The target is a zinc-ribbon domain-containing protein from Gammaproteobacteria.

Here is its sequence: MLDENKWDQLSPFLTDTIKKIKEYRAKHNCDIPTASANCCPAAVAKFEALTGYKNMGYDVMPYLRRSNYGPKCKRCGKLFRTPKAKWCVGCGQALEQNI

And here is the starting nanobody, numbered sequentially along the chain: QVQLVESGGGLVQAGGSLRLSCAASRRLGDSYEVAWFRQAPGKEREFVAKILGMLDMTTYGDSVKGRFTISRDNAEYLVYLQMDSLKPEDTAVYYCAARDIFGPYYGRGYYDYWGQGTQVTVSS

This is the structural model for those sequences.
């Protein structure tokens, strides 16, 4: 998961990649996987530099921002789905009882 | 090791619906991506849909978008493919596959685990 400092370093690369993918698809009338193969190396390299994980999909990287989620469930270890979620979707533990 | 078992295939008339299930032998966590693929006789395997456990992010192949819906259960053992408005060209063996997005082979397009497939036949 990316803390806010790592997210702030990564997000410009993602913004640029998404823009390049749109332009590439418009120019070549191709699918997203084809455009991604040509447009993602900078974002992939930056993600690896920040985290050590290789070849992360640009479409997955936004879902790895830690602040998108609530606390870790102490009963089952699953993250609450949003900062305002009232219970764990994995086991049903209520937020009030997550101590 | 994870074993995947598909079910819910069968024969249905065009315009009909089927729901496929992919049962995992253990709970798949938030880092797991589960995908459906299909392969008709004499054709290459085609991506159908995928779901990532994190926030249930979904992606669909162009040929099924708007007709198929992928989902998973909250216990994380089952992934479903709801197939509506079925066409004869949807006839294929449907496979579920799973991979860890943090696994060593994720970026190479490989899936770590595959089911044996379930036949879907759509009559005209």

All the structures and effects on binding that follow are computed predictions, not laboratory measurements.

We begin with G103E in the binder's CDR3, which is predicted to weaken binding relative to the starting sequence, our template. Gly103 has no stable contact with the target, and with glutamate there the binder cannot be placed reliably. No lost contact explains this, though the loop may need glycine's flexibility.

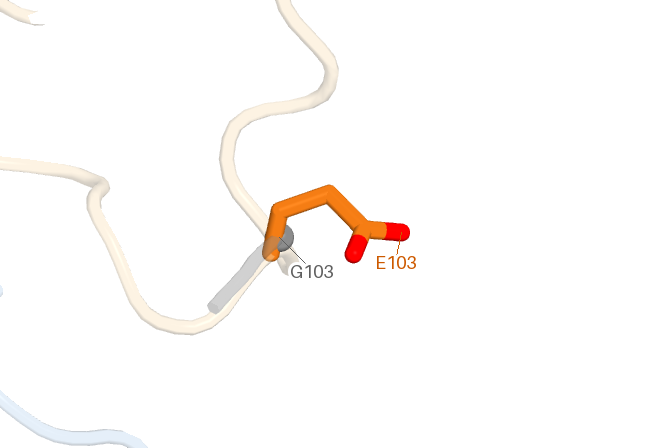
G103E is overlaid on the template's pose, with the old side chain gray and the new one orange; target residues, blue in close-ups, are too distant to appear here. Throughout, dashed lines are the polar contacts of just the one model drawn; the discussion ignores those that don't recur across predictions.

The next design pairs R27Y in CDR1 with F102S in CDR3, for a predicted loss. The binder's Arg27 has no steady partner, but its Phe102 rests against the target's Tyr53, Met56 and Leu64. A small, polar serine would cover that hydrophobic patch poorly, and the complex becomes uncertain. F102S is the likelier cause, although we cannot separate the two changes.

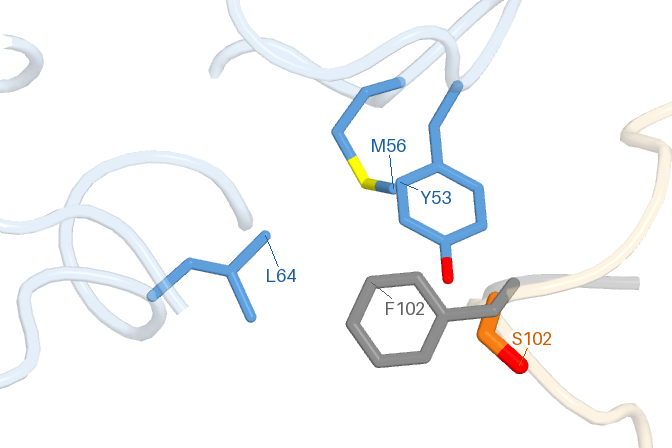
F102S is overlaid on the template's pose beside target Tyr53, Met56 and Leu64.

Further along CDR3, Y106V is expected to reduce affinity. The binder's Tyr106 lies against the target's Met56, whereas the valine design finds no convincing fit. Valine is hydrophobic too, but perhaps too short to reach. The starting sequence remains the template.

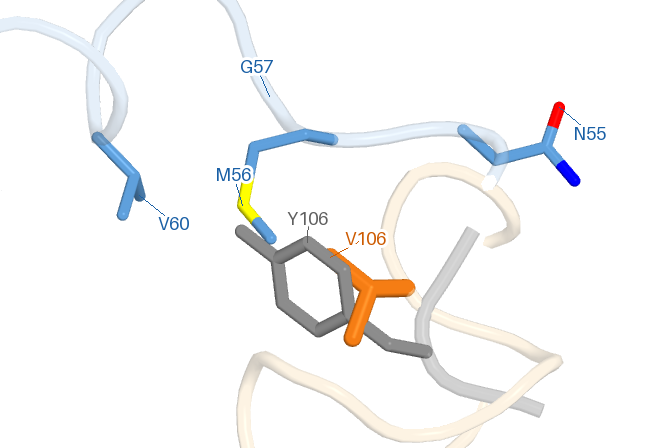
Y106V is overlaid on the template's pose near target Asn55, Met56, Gly57 and Val60.

Now we move to CDR2, where M54Y and L55Q together bring a large predicted gain. The binder's Met54 touches the target's Met1, Tyr63 and Leu64; Tyr54 keeps Met1 and Leu64 and trades Tyr63 for Tyr69. Next door, the binder's Leu55 leans on the target's Tyr63, Tyr69 and Arg81. Gln55 still meets both tyrosines, but hydrogen-bonds to the Arg81 backbone, which a leucine side chain cannot do.

The binder's Asp30 also gains a hydrogen bond to the backbone of the target's Leu79. This surface seems to suit packing combined with polar bonds, though we cannot divide the credit from this design alone. Both changes enter the template.

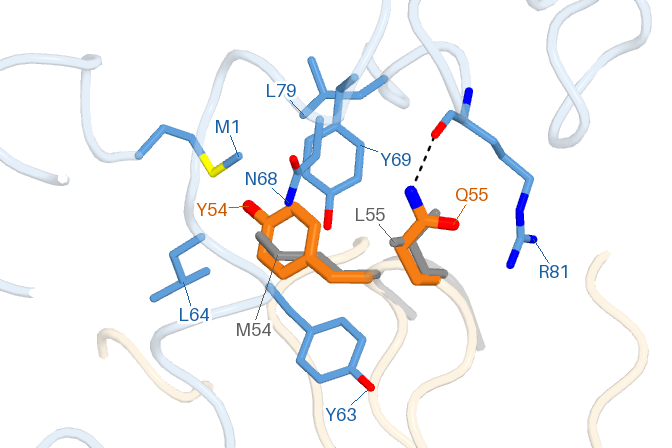
M54Y and L55Q appear among target Met1, Tyr63, Leu64, Tyr69 and Arg81.

On this new template, F102R is predicted to weaken binding sharply. The phenyl ring that meets the target's Tyr53, Met56 and Leu64 gives way to a charged side chain, and no dependable binding arrangement emerges. Burying a charge in that patch is probably costly.

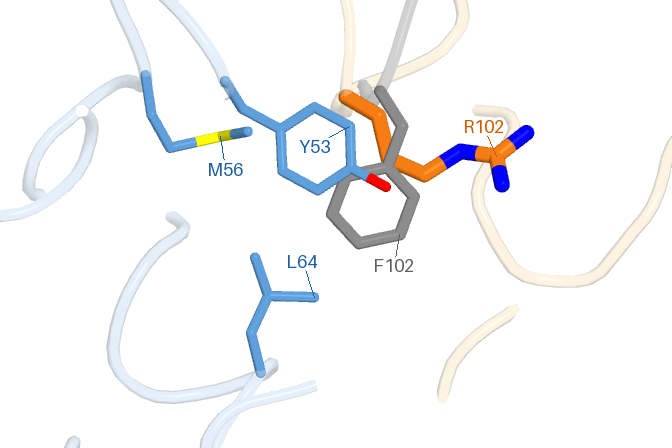
F102R is shown with target Tyr53, Met56 and Leu64.

What about F102L together with R108N? This is a large predicted loss, with the binder's position left unresolved. Its Arg108 has no lasting target contact, so suspicion falls on position 102, where leucine keeps the hydrophobic character but lacks the flat ring facing the target's Tyr53, Met56 and Leu64. Still, R108N may contribute.

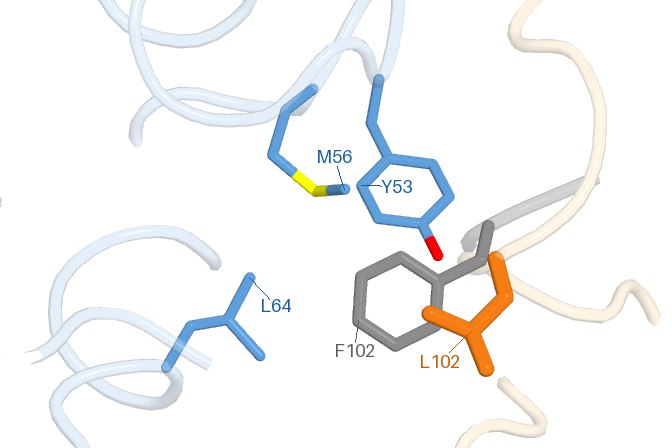
F102L is overlaid on the template's pose against target Tyr53, Met56 and Leu64.

Back in CDR2, M57Y leaves predicted affinity essentially unchanged. In the template, the binder's Met57 touches the target's Asp59, Val60 and Tyr63. Tyrosine retains Asp59 and Tyr63 and adds a hydrogen bond to Asp59, but gives up Val60. The two effects may cancel, and we keep methionine.

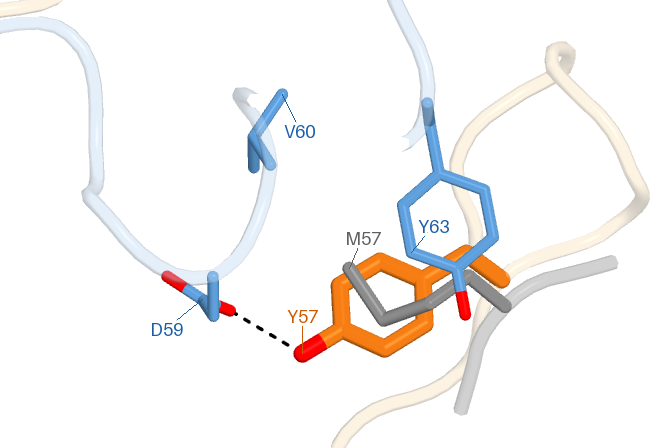
M57Y sits beside target Asp59, Val60 and Tyr63.

The change G107S, in CDR3, is expected to enhance affinity. The binder's Gly107 only grazes the target's Asn55. Ser107 settles against the target's Lys54 and uses its own backbone to hydrogen-bond with Asn55, while the binder's Tyr106 gains a hydrogen bond to the backbone of the target's Gly57. Serine is less flexible than glycine, so it may hold the loop in a shape that suits both bonds. Ser107 joins the template.

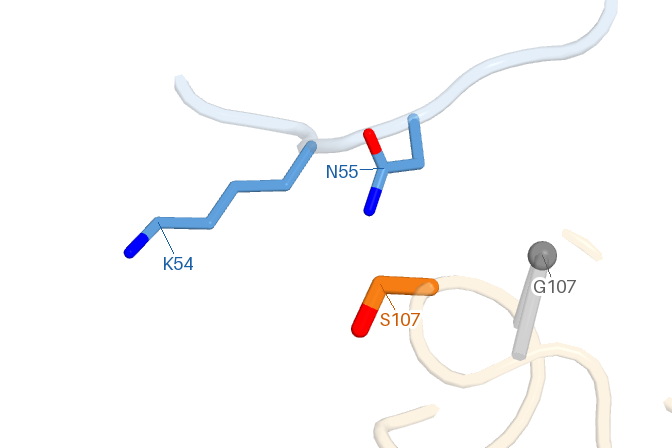
G107S is shown near target Lys54 and Asn55, with the earlier binder overlaid on the new pose.

With L52F in CDR2, we get a predicted loss. The binder's Leu52 touches just the target's Val60, and phenylalanine extends that to Tyr63 and Leu64. Elsewhere, however, binder Asp30 loses its bond to target Leu79, and binder Met57 parts from target Val60. The bigger ring may win its contacts by nudging the rest of the interface out of place.

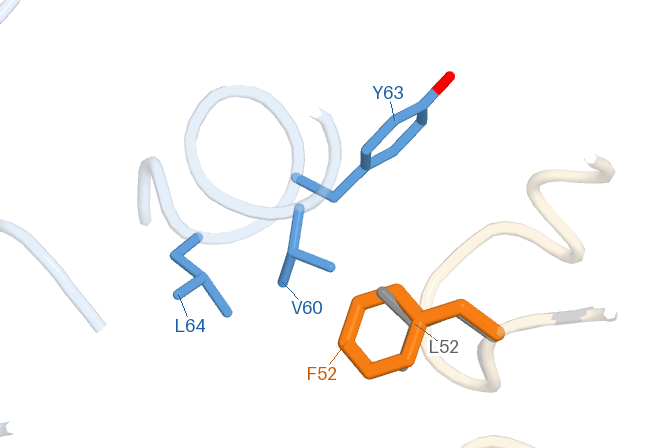
L52F faces target Val60, Tyr63 and Leu64.

Combining G53R and Y54F in the same loop is expected to reduce affinity greatly. In the template, the binder's Gly53 brushes the target's Lys78, and its Tyr54 nestles among the target's Met1, Leu64, Tyr69 and Leu79. The new design has no trustworthy placement. Arginine could crowd the loop or repel Lys78, and phenylalanine removes a hydroxyl; either change might be responsible.

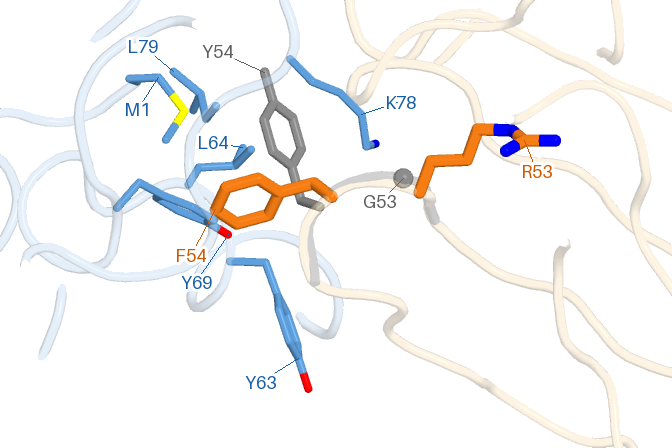
G53R and Y54F are overlaid on the template's pose near target Met1, Leu64, Tyr69, Lys78 and Leu79.

Next comes Q55Y, which is predicted to weaken binding. Like Gln55, the binder's Tyr55 meets the target's Tyr63 and Tyr69 and bonds to the Arg81 backbone. It even adds packing against Arg81 and a hydrogen bond to the backbone of the target's Asn68. The contacts do not explain this result, and glutamine stays.

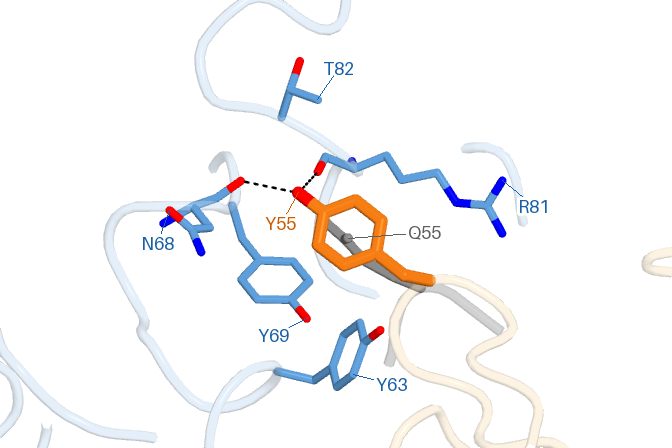
Q55Y is surrounded by target Tyr63, Asn68, Tyr69, Arg81 and Thr82.

Returning to CDR3, Y106T gives a large predicted loss. The binder's Tyr106 now both rests on the target's Met56 and bonds to the Gly57 backbone, and with threonine the complex is poorly defined. Threonine has a hydroxyl too, but like valine it presumably lacks the reach of the ring.

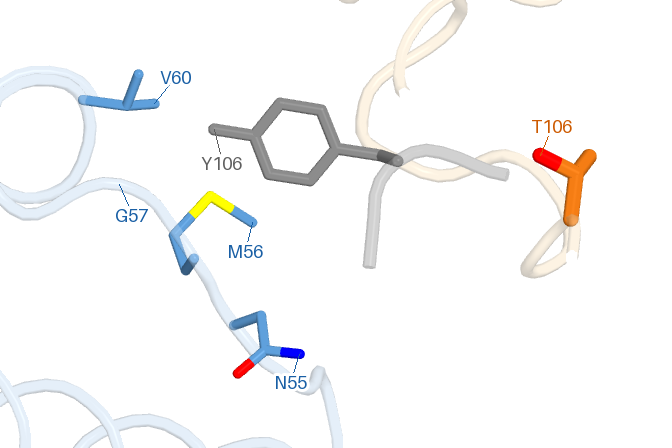
Y106T is overlaid on the template's pose beside target Asn55, Met56, Gly57 and Val60.

The design carrying Y54W is predicted to weaken binding severely. Tyrosine fits among the target's Met1, Leu64, Tyr69 and Leu79, while tryptophan yields no reliable arrangement. Being aromatic is apparently insufficient here; the double ring may be too bulky, or the hydroxyl may matter.

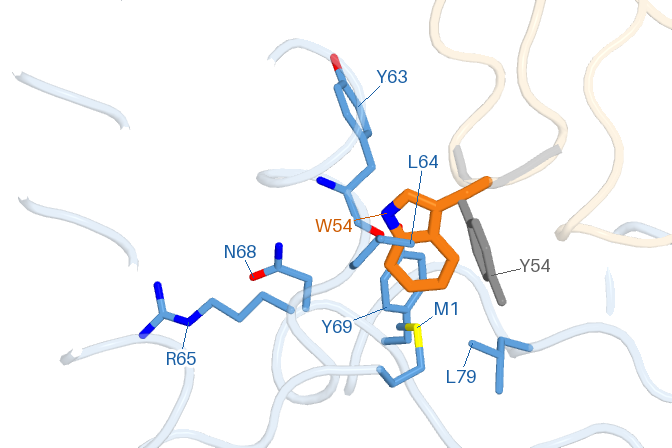
Y54W is overlaid on the template's pose among target residues including Met1, Leu64, Tyr69 and Leu79.

Q55L restores the starting residue at that position, and it is expected to reduce affinity substantially. Leucine cannot supply glutamine's hydrogen bond to the target's Arg81 backbone, and the binder no longer docks convincingly. Because this change comes alone, it tells us that Gln55 matters in its own right in this template, plausibly through that bond.

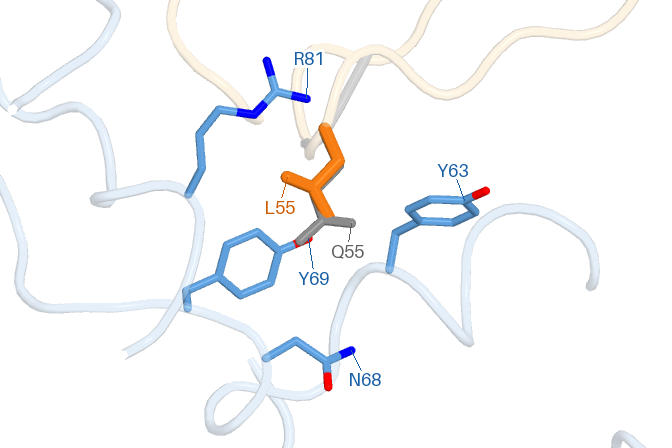
Q55L is overlaid on the template's pose near target Tyr63, Asn68, Tyr69 and Arg81.

Now consider L52I, a large predicted loss. Both isomers touch the target's Val60, so the differences lie elsewhere. The binder's Asp30 and Tyr106 lose their bonds to the backbones of target Leu79 and Gly57, respectively, and its Ser107 leaves target Lys54. Isoleucine branches closer to the main chain, which may shift how the whole binder sits.

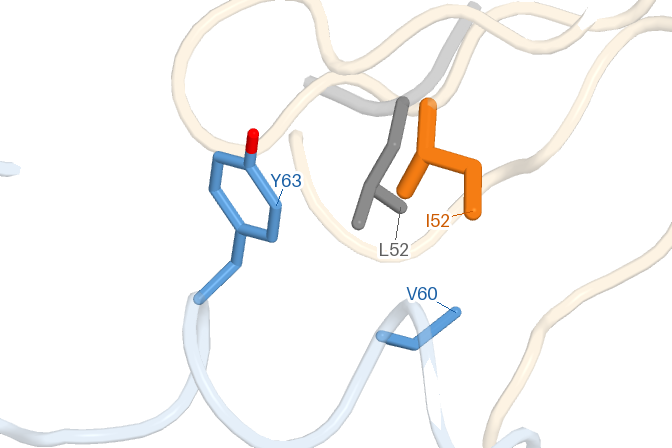
L52I appears next to target Val60 and Tyr63.

Y54P is expected to reduce affinity markedly. Proline removes the aromatic ring that contacts the target's Met1, Leu64, Tyr69 and Leu79, and no clear binding mode remains. Its constrained backbone may also distort CDR2.

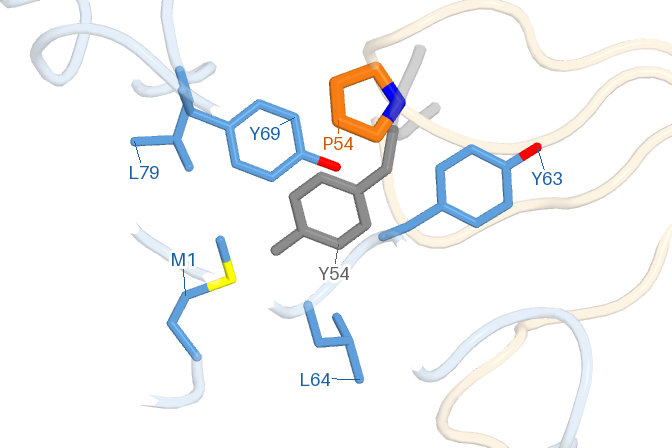
Y54P is shown with target Met1, Tyr63, Leu64, Tyr69 and Leu79.

Making Y54L and Q55L together produces a large predicted loss. The binder gives up both the Tyr54 ring and the Gln55 amide that bonds to the target's Arg81, and its placement becomes doubtful. Hydrophobic side chains alone seem insufficient for this surface.

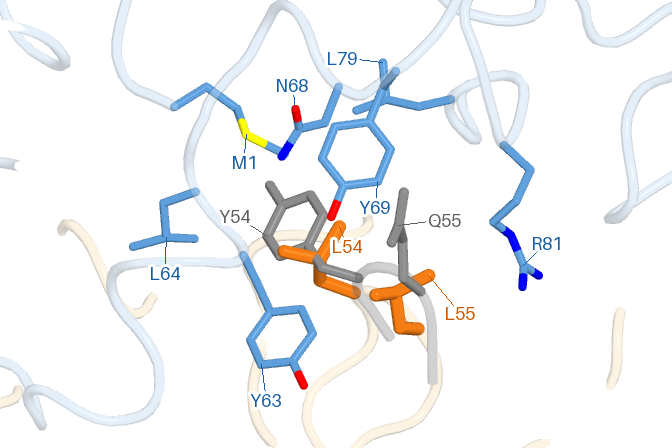
Y54L and Q55L appear among target Met1, Tyr63, Leu64, Tyr69, Leu79 and Arg81.

And Y54L by itself? It is predicted to weaken binding, though less than the pair. Leu54 keeps the target's Tyr69 and picks up Tyr63, but loses Met1, Leu64 and Leu79. The binder's Ile101 also leaves target Leu64, and its Arg27 comes near the similarly charged target Lys78. Leucine seems to fill this site less well, and the milder outcome again points to the value of Gln55.

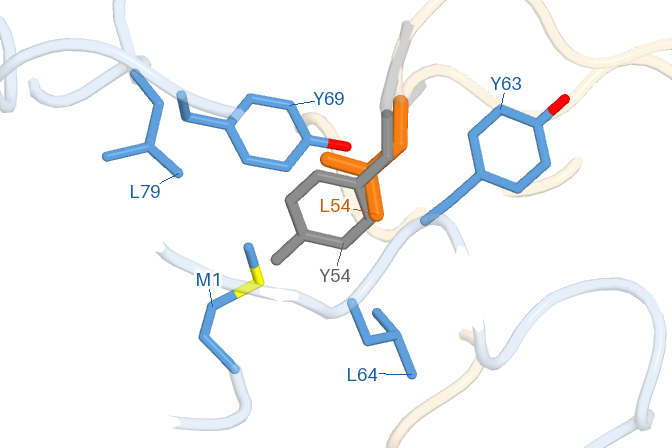
Y54L sits near target Met1, Tyr63, Leu64, Tyr69 and Leu79.

The best design overall therefore carries M54Y, L55Q and G107S. It represents a large predicted gain over the start, with moderate confidence in the modelled interface.

Here is its sequence: QVQLVESGGGLVQAGGSLRLSCAASRRLGDSYEVAWFRQAPGKEREFVAKILGYQDMTTYGDSVKGRFTISRDNAEYLVYLQMDSLKPEDTAVYYCAARDIFGPYYSRGYYDYWGQGTQVTVSS

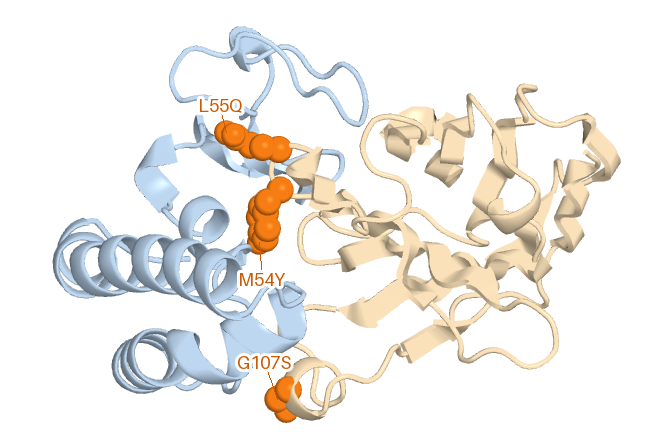
The whole complex shows the target in pale blue and the binder in pale orange, with the side chains from M54Y, L55Q and G107S as orange spheres.

So what does this target want from a binder? In CDR2, the predictions favor tyrosine at 54, against the target's Met1, Leu64, Tyr69 and Leu79, and glutamine at 55, bonding to the target's Arg81 backbone. They prefer leucine at 52 over the target's Val60, while binder position 57 accepts methionine or tyrosine. In CDR3, they favor phenylalanine at 102 on the target's Tyr53, Met56 and Leu64, then tyrosine at 106 and serine at 107 to pack and hydrogen-bond along the target loop from Lys54 to Gly57.

Around these, the binder's Asp30, Lys50, Asp56 and Asp62 form modelled salt bridges with the target's Lys78, Asp59, Arg81 and Arg25, respectively, although no design tests them.

The predictions argue against shrinking or charging the binder's CDR3 aromatics, putting glutamate at 103, altering the bulk or branching at 52, and replacing Tyr54 or Gln55 with any of the alternatives tried. Extra contacts alone are a poor guide: the favored designs keep their aromatic packing while adding hydrogen bonds to the target's backbone.